User: The target is the bacterial phosphocarrier protein HPr: MRQVRLTLTNAVGLHARPAAVFVQTAARFRSNITVRNLTRGTPPVNAKAILAVLTLGAEHGHEIEIVAEGPDEEEAIATLQALVESRFGEDGG

The starting binder is a nanobody: QLQLVESGGGLVQAGGSMRLSCAASRNFRILSAGWHRQAPGKQRELVAKILGFVPEYADSVKGRFTISRDNTKNTVYLQMNSLKVEDTAVYYCAARPFGMKPRYWGQGTQVTVSS

The two are predicted to dock like this:
């Protein structure tokens, strides 16, 4: 099991295109992946389900927790962390 | 530093297909990658990019070109179908590794589409 806590610094948080990129990327991994909004205190949801992720209400400035468990848990966490830290490509990447 | 090596270019007839490859150094994990092209006398333009696993395309190539990646080979691909003479250009791979801001570039590969 691997986990990471991250602050959303992109403009819309985990909504719209950033949410789609997050979910589609998570879906490429074999691990079970959950995400929750620590700022709002939500329960974890399936990171591979777009409608579930949208229920988090995860906005700019909110802290989220991503948990991955499975054969590729390390790469899943590293990849999702890199996406969030790049502000889903808004930092010019 | 990250090294990018393009391959797969060459001469092809209009209507044909070609697959470009871009192999990245194995000690780097790639966050985003893309293909740009530069025709003689023109500015380099974005053709396709992939962030994580989500692709995005220039309007001029939508439906004809497909970008993909294989993390086990640390390689990014551009499948080009229904090629046109106007697709003739030098194609450059670009990639950004995890945790780094600078984008790195390959040396380019020539694609020539003849009528």
């Amino acid at each position: 099991m691997r986990q990471v806590r991250l602050t959303l610094t992109n403009a819309v948080g985990l909504h719209a295109r950033p949410a789609a990129v997050f979910v589609q990327t998570a879906a490429r991994f074999r691990s079970n992946i959950t995400v929750r909004n620590l700022t709002r205190g939500t329960p974890p949801v399936n990171a591979k389900a777009i409608l579930a992720v949208l229920t988090l209400g995860a906005e700019h400035g909110h802290e989220i927790e991503i948990v991955a468990e499975g054969p590729d848990e390390e790469e899943a966490i590293a990849t999702l962390q890199a996406l969030v830290e790049s502000r889903f490509g808004e930092d010019g990447g | 530093q990250l090294q990018l090596v393009e391959s797969g270019g060459g001469l092809v007839q209009a209507g044909g297909s070609m697959r470009l490859s871009c192999a990245a150094s194995r000690n780097f994990r790639i966050l985003s990658a893309g293909w740009h092209r530069q025709a003689p006398g023109k500015q380099r333009e974005l053709v396709a990019k992939i962030l994580g696993f989500v692709p995005e395309y220039a309007d001029s190539v939508k439906g004809r070109f497909t970008i993909s990646r294989d993390n086990t080979k640390n390689t990014v691909y551009l499948q080009m179908n229904s090629l046109k003479v106007e697709d003739t250009a030098v194609y450059y791979c670009a990639a950004r590794p995890f945790g780094m801001k600078p984008r790195y570039w390959g040396q380019g590969t020539q694609v020539t589409v003849s009528s």

Where do they meet?

Reply: The binder covers HPr's helical surface around Val21, Thr25, Ala82 and Leu83, plus its tail from Phe88 to Gly93. Numbering is sequential along each chain, not an antibody scheme. All structures and outcomes here are computed, not measured.

User: Binder Arg29 forms a salt bridge with target Glu75, Phe53 and Val54 lie against the Val21–Arg28 helix, and Arg103 grazes the tail. Is putting tyrosine, valine, threonine and glycine in their respective places an upgrade?

Reply: No, a large predicted downgrade, with no reliable binding arrangement. Lost helix packing and a lost salt bridge may both contribute.

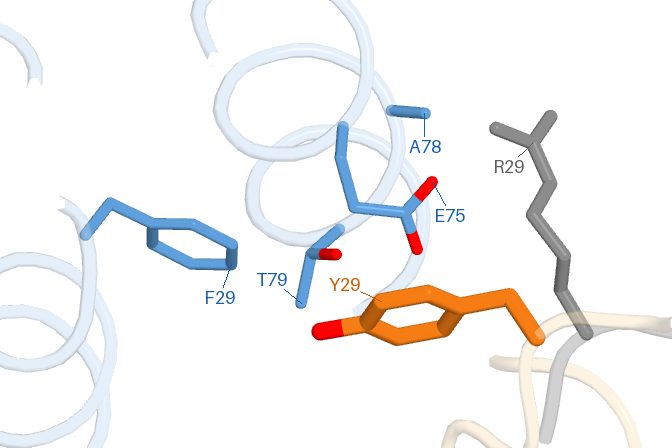
Tyrosine in place of Arg29, overlaid on the earlier pose, with the old side chain gray, the new orange, and target residues including Glu75 and Ala78 blue. Dashes in these pictures mark polar contacts in a single prediction; some don't hold up in repeat predictions, and the text doesn't count them.

User: Binder Leu51 nestles against target Val21, Leu83 and Phe88. Would you expect glutamate there, with phenylalanine in place of Arg29, leucine in place of Phe53 and isoleucine in place of Val54, to destabilise the complex?

Reply: Yes, severe destabilisation is predicted, and the binder's placement becomes uncertain. Burying a charge among hydrophobic residues is a plausible cause, though not isolated here.

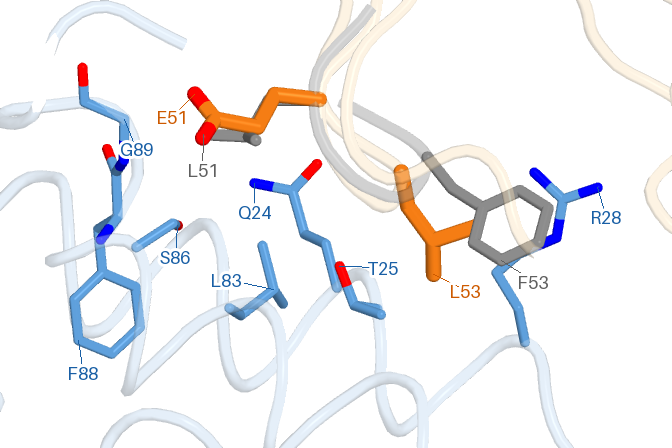
Glutamate and leucine in place of Leu51 and Phe53, overlaid on the earlier pose near target Thr25, Leu83 and Phe88.

User: Binder Leu31 touches target Ala82 and Leu83, Glu56 pairs with target Arg17, and Phe98 covers target Ala78, Thr79 and Ala82. What do glutamine in place of Leu31, phenylalanine in place of Leu51, and tyrosines in place of Glu56 and Phe98 do to affinity?

Reply: They lower predicted affinity sharply, leaving no dependable pose. Added polarity or bulk may disrupt the hydrophobic contacts.

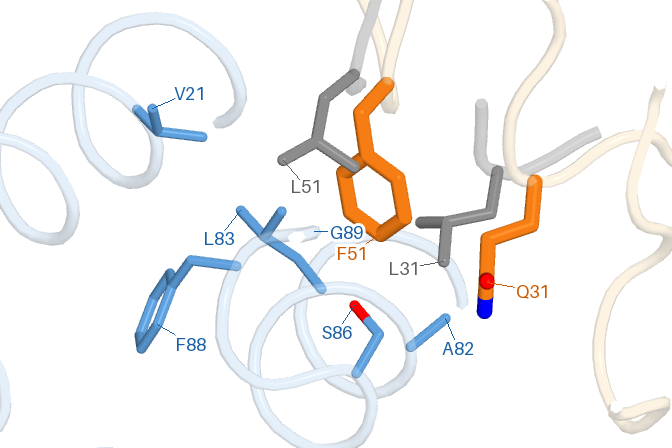
Phenylalanine and glutamine in place of Leu51 and Leu31, near target Val21, Ala82 and Leu83.

User: How is the thermodynamic favourability of binding affected by tyrosine in place of Arg103, which brushes target Gly92 and Gly93?

Reply: It is essentially unaffected in the prediction. The tyrosine finds no lasting contact. Binder Leu51 gains target Gly89 while binder Arg96 loses target Gly93, perhaps an even trade.

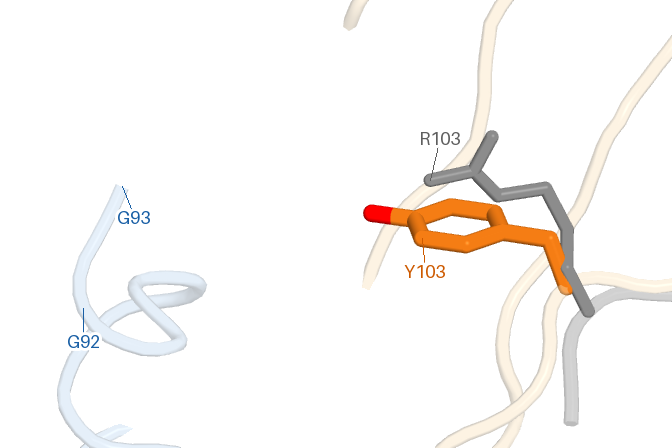
Tyrosine in place of Arg103, near target Gly92 and Gly93.

User: Binder Gly52 skims target Thr25 and Leu83, while Pro55 and Met100 have no steady partners. What happens if we go with valine, glutamate and glycine there, respectively, plus lysine in place of Phe98?

Reply: Predicted binding gets much weaker, with no settled pose. Lysine may suit the largely nonpolar patch poorly, but the other mutations could share the blame.

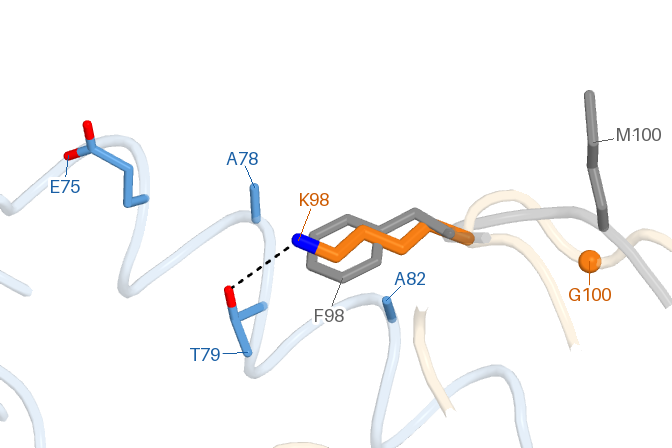
Lysine and glycine in place of Phe98 and Met100, near target Ala78, Thr79 and Ala82.

User: True or false: relative to the running best, still the starting design, isoleucine in place of Phe98 on that patch would favor binding.

Reply: False; it is predicted to disfavor binding. Isoleucine still touches target Ala78, Thr79 and Ala82, so the contacts don't explain the drop.

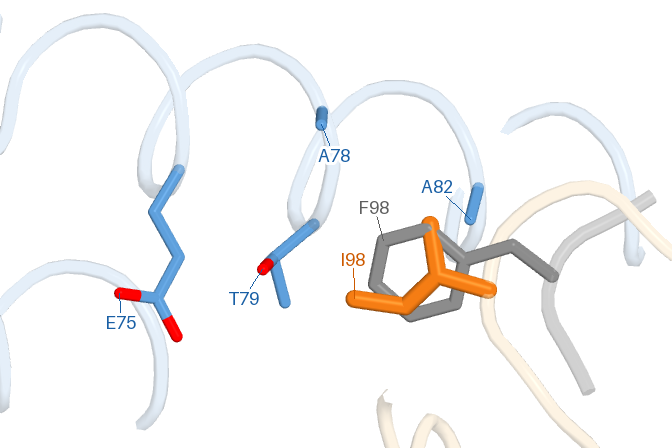
Isoleucine in place of Phe98, near target Ala78, Thr79 and Ala82.

User: Is lysine in place of Leu51, against target Val21, Leu83 and Phe88, an upgrade?

Reply: No, a steep predicted downgrade, and no convincing pose emerges. This hydrophobic cluster probably cannot repay the cost of stripping water from a charge.

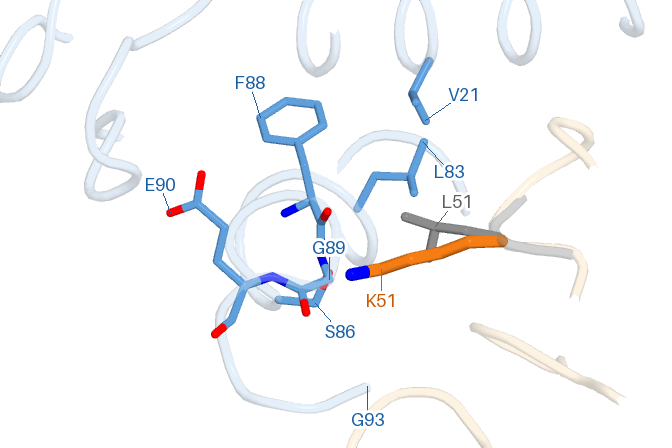
Lysine in place of Leu51, overlaid on the earlier pose near target Val21, Leu83 and Phe88.

User: Would you expect tyrosine in place of Leu51, in the same cluster, to destabilise the complex?

Reply: Yes, the modelled complex is greatly destabilised and its geometry uncertain. Tyrosine is uncharged, so its bulk or hydroxyl may be the problem.

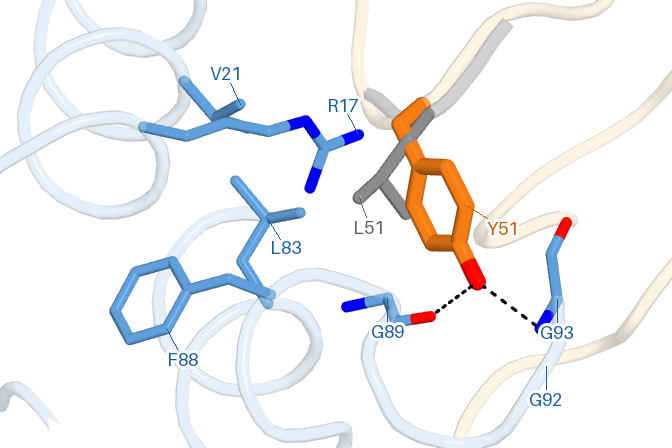
Tyrosine in place of Leu51, near target Val21, Leu83 and Phe88.

User: What do valine in place of the lightly contacting Gly52 and glutamates in place of the unengaged Pro55 and Met100 do to affinity?

Reply: They lower predicted affinity. Val52 reaches target Thr25 and Thr79, and Leu51 gains target Gly89, but binder Leu31, Arg96 and Phe98 lose target Leu83, Gly93 and Ala78, respectively. The branched valine may wedge the surfaces apart, although the glutamates could also matter.

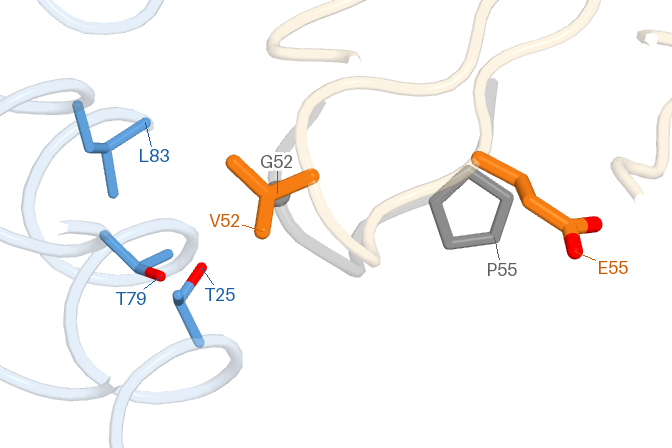
Valine and glutamate in place of Gly52 and Pro55, with target Thr25, Thr79 and Leu83.

User: How is the favourability of binding affected by alanine in place of Gly52, isoleucine in place of Phe98, tyrosine in place of Arg103, and leucine in place of Glu56, the partner of target Arg17?

Reply: It goes up in the prediction, making this variant the running best. Ala52 rests on target Thr25, Tyr103 on target Gly93 and Leu51 on target Gly89, while Ile98 keeps its patch. The Arg17 salt bridge disappears, and binder Arg96 leaves target Gly93.

Alone, Ile98 hurts and Tyr103 is neutral, so the gain may come from Ala52, Leu56 or the combination. Alanine's methyl could fill a gap too tight for valine.

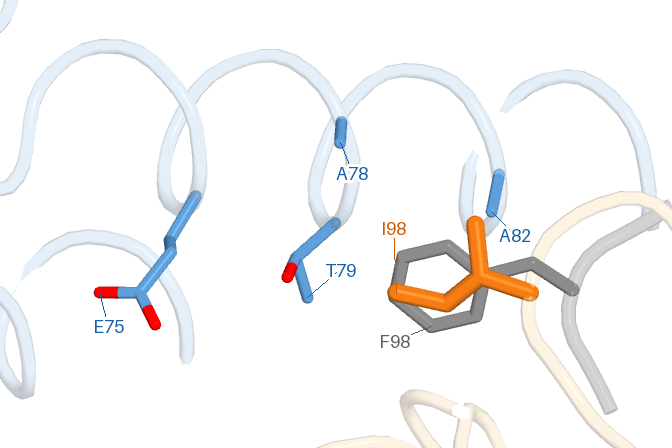
Isoleucine in place of Phe98, beside target Glu75, Ala78, Thr79 and Ala82.

User: Binder Arg29 now only grazes target Glu74, Glu75 and Ala78, Leu31 and Leu51 touch target Leu83, and Arg96 pairs with target Asp91. What happens with methionines in place of Arg29 and Leu31, tyrosine in place of Leu51 and histidine in place of Arg96?

Reply: Computed binding gets far weaker, without a trustworthy pose. Tyr51 is damaging alone in the starting design, and mostly neutral histidine is probably a poor partner for Asp91.

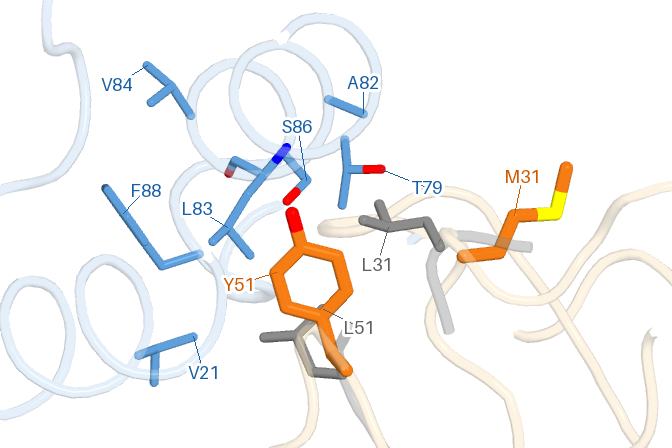
Tyrosine and methionine in place of Leu51 and Leu31, overlaid on the earlier pose near target Ala82, Leu83 and Phe88.

User: True or false: proline in place of that loosely engaged Arg29 would favor binding.

Reply: False; predicted binding is about the same, so the running best stands. Proline makes no steady contact, and binder Ile98 slips off target Ala82. The arginine appears dispensable here.

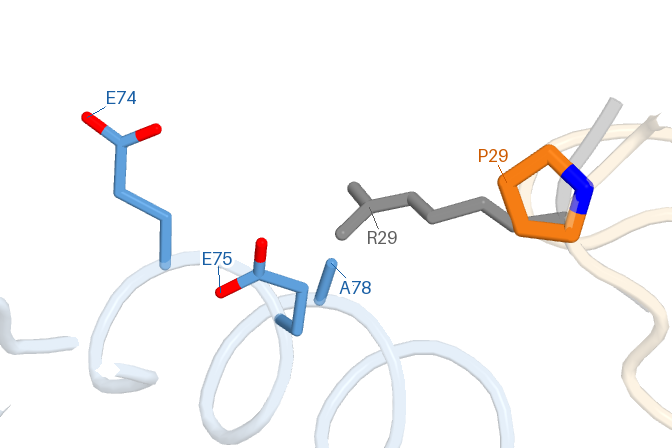
Proline in place of Arg29, near target Glu74, Glu75 and Ala78.

User: Binder Phe28 has no steady partner, and Pro55 brushes target Arg17. Is isoleucine in place of Phe28, with proline in place of Arg29 and glutamate in place of Pro55, an upgrade?

Reply: Yes, a predicted upgrade, and all three carry forward. None holds the target itself, but binder Lys49 gains a hydrogen bond to the backbone of target Gly89, Leu56 meets target Arg17, and Arg96 meets target Ser86. The loops may settle differently, though no single mutation can be credited.

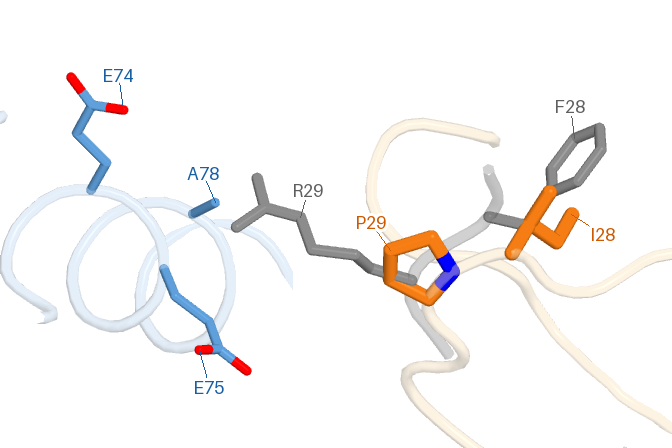
Proline and isoleucine in place of Arg29 and Phe28, with target Glu74, Glu75 and Ala78.

User: Binder Phe53 now lies on target Thr25, Arg28 and Phe29, Ile98 on its helical patch, and Tyr103 on target Gly92 and Gly93. Would you expect serine, valine and lysine in their respective places to destabilise the complex?

Reply: Yes, strongly, according to the prediction, which cannot place the binder reliably. Removing both aromatic rings and trimming the isoleucine probably sacrifices too much packing.

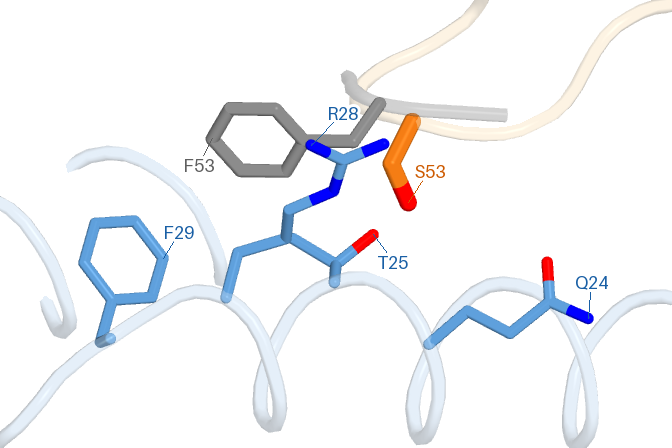
Serine in place of Phe53, near target Thr25, Arg28 and Phe29.

User: What does phenylalanine in place of Val54, which touches target Val21 and Gln24, do to affinity?

Reply: It greatly lowers predicted affinity. The ring keeps those partners, but binder Leu51 loses target Val21 and Phe88, and Ala52 loses target Thr25. The extra bulk seems to prop the CDR2 loop away.

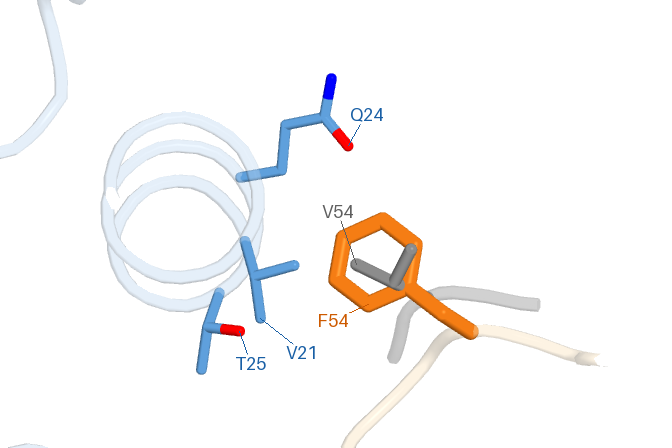
Phenylalanine in place of Val54, near target Val21, Gln24 and Thr25.

User: Binder Ser32 skims target Gly93, Leu56 touches target Arg17, Arg96 holds target Ser86 and Asp91, and Tyr103 lines the tail. How is favourability affected by asparagine in place of Ser32, serine in place of Arg96, and aspartates in place of Leu56 and Tyr103?

Reply: It goes far down in the prediction, with no clear pose. Removing the salt bridge while adding negative charge near an acidic tail is a likely cause.

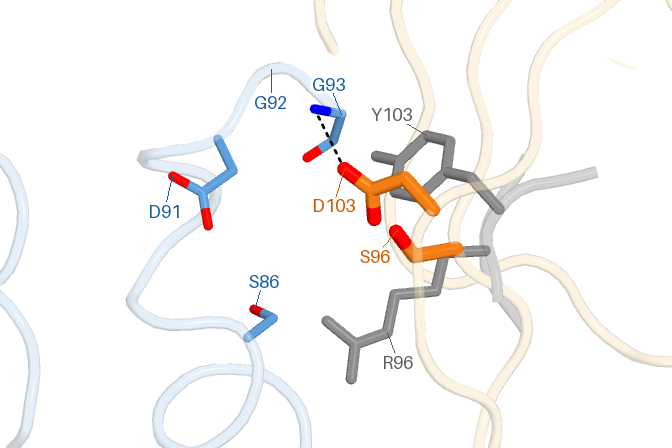
Aspartate and serine in place of Tyr103 and Arg96, near target Ser86, Asp91 and Gly93.

User: What happens with tyrosine and proline in place of the helix-facing Phe53 and Val54, plus threonine in place of the salt-bridging Arg96?

Reply: Predicted binding gets much weaker, and the arrangement is unresolved. Proline may distort CDR2, and threonine cannot offset target Asp91's charge, but the effects are inseparable here.

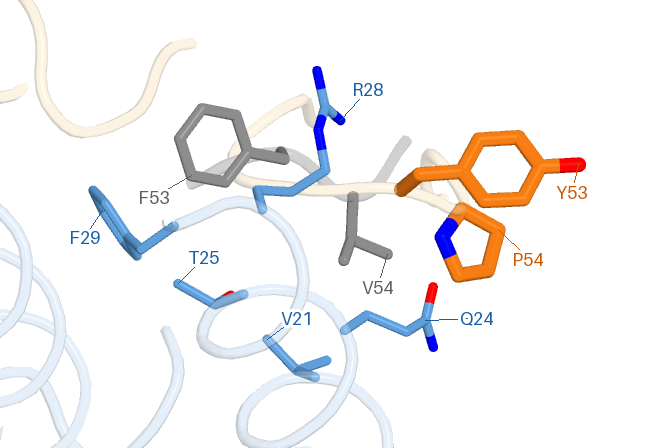
Tyrosine and proline in place of Phe53 and Val54, overlaid on the earlier pose near target Val21, Thr25 and Arg28.

User: True or false: serine in place of Phe53 alone, against target Thr25, Arg28 and Phe29, would favor binding.

Reply: False; it is predicted to disfavor binding heavily. Serine keeps only target Arg28, suggesting that the ring's broad nonpolar face is needed to span this helix.

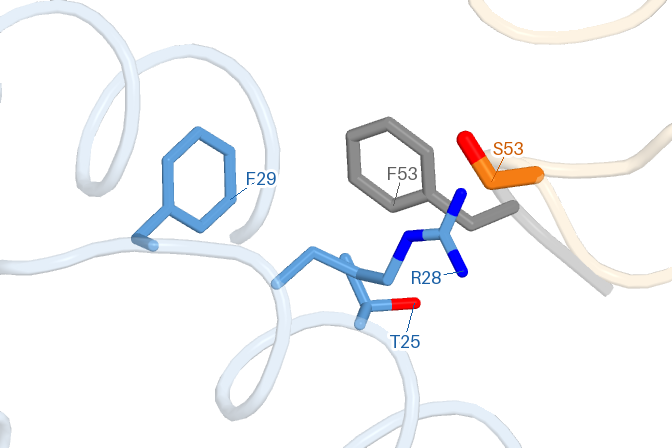
Serine in place of Phe53, beside target Thr25, Arg28 and Phe29.

User: Is threonine in place of Pro102, which has no lasting target contact, an upgrade?

Reply: Yes, a predicted upgrade, and it is kept. Threonine has no steady partner either, but binder His36 gains target Gly93 while Tyr103 loses target Gly92. These contacts don't readily explain the gain; removing proline may let CDR3 relax.

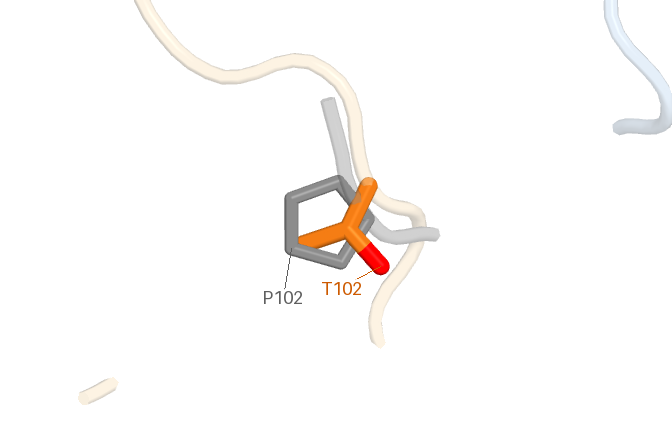
Threonine in place of Pro102, with no target residue close enough to show.

User: Which design is best overall?

Reply: That variant, predicted to bind far better than the start. It carries Ile28, Pro29, Ala52, Glu55, Leu56, Ile98, Thr102 and Tyr103: QLQLVESGGGLVQAGGSMRLSCAASRNIPILSAGWHRQAPGKQRELVAKILAFVELYADSVKGRFTISRDNTKNTVYLQMNSLKVEDTAVYYCAARPIGMKTYYWGQGTQVTVSS

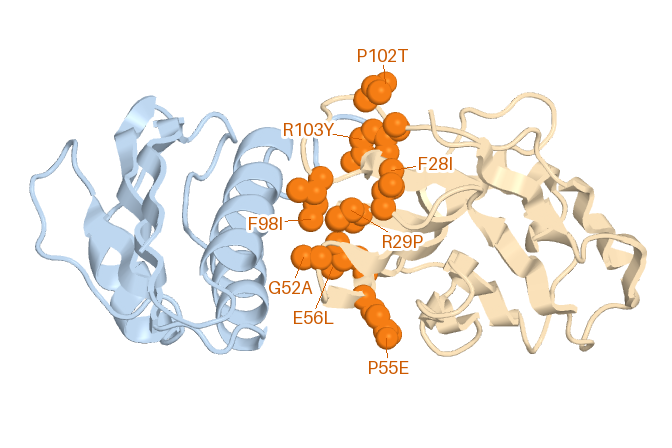
The final complex, with the target pale blue, the binder pale orange and side chains that differ from the start as orange spheres.

User: What does this target want from a binder?

Reply: The predictions favor a snug hydrophobic CDR2: leucine at 51 against target Val21, Leu83 and Phe88, phenylalanine at 53 across target Thr25, Arg28 and Phe29, and compact neighbours such as Ala52 and Val54. Nonpolar binder residues at 31 and 98 cover the target's Ala78–Leu83 stretch, though isoleucine at 98 succeeds only in combination.

At the tail, the favored design pairs binder Arg96 with target Asp91. Binder Tyr103 also hydrogen-bonds to that aspartate, and Lys49 to the backbone of target Gly89 and Gly93.

The predictions argue against lysine or tyrosine at binder position 51, serine at 53 and a bulky ring at 54. Less certainly, since those variants carry several mutations, they discourage replacing Arg96 or adding acids near the tail. Loop positions that make no direct contact, such as 102, can still improve predicted binding.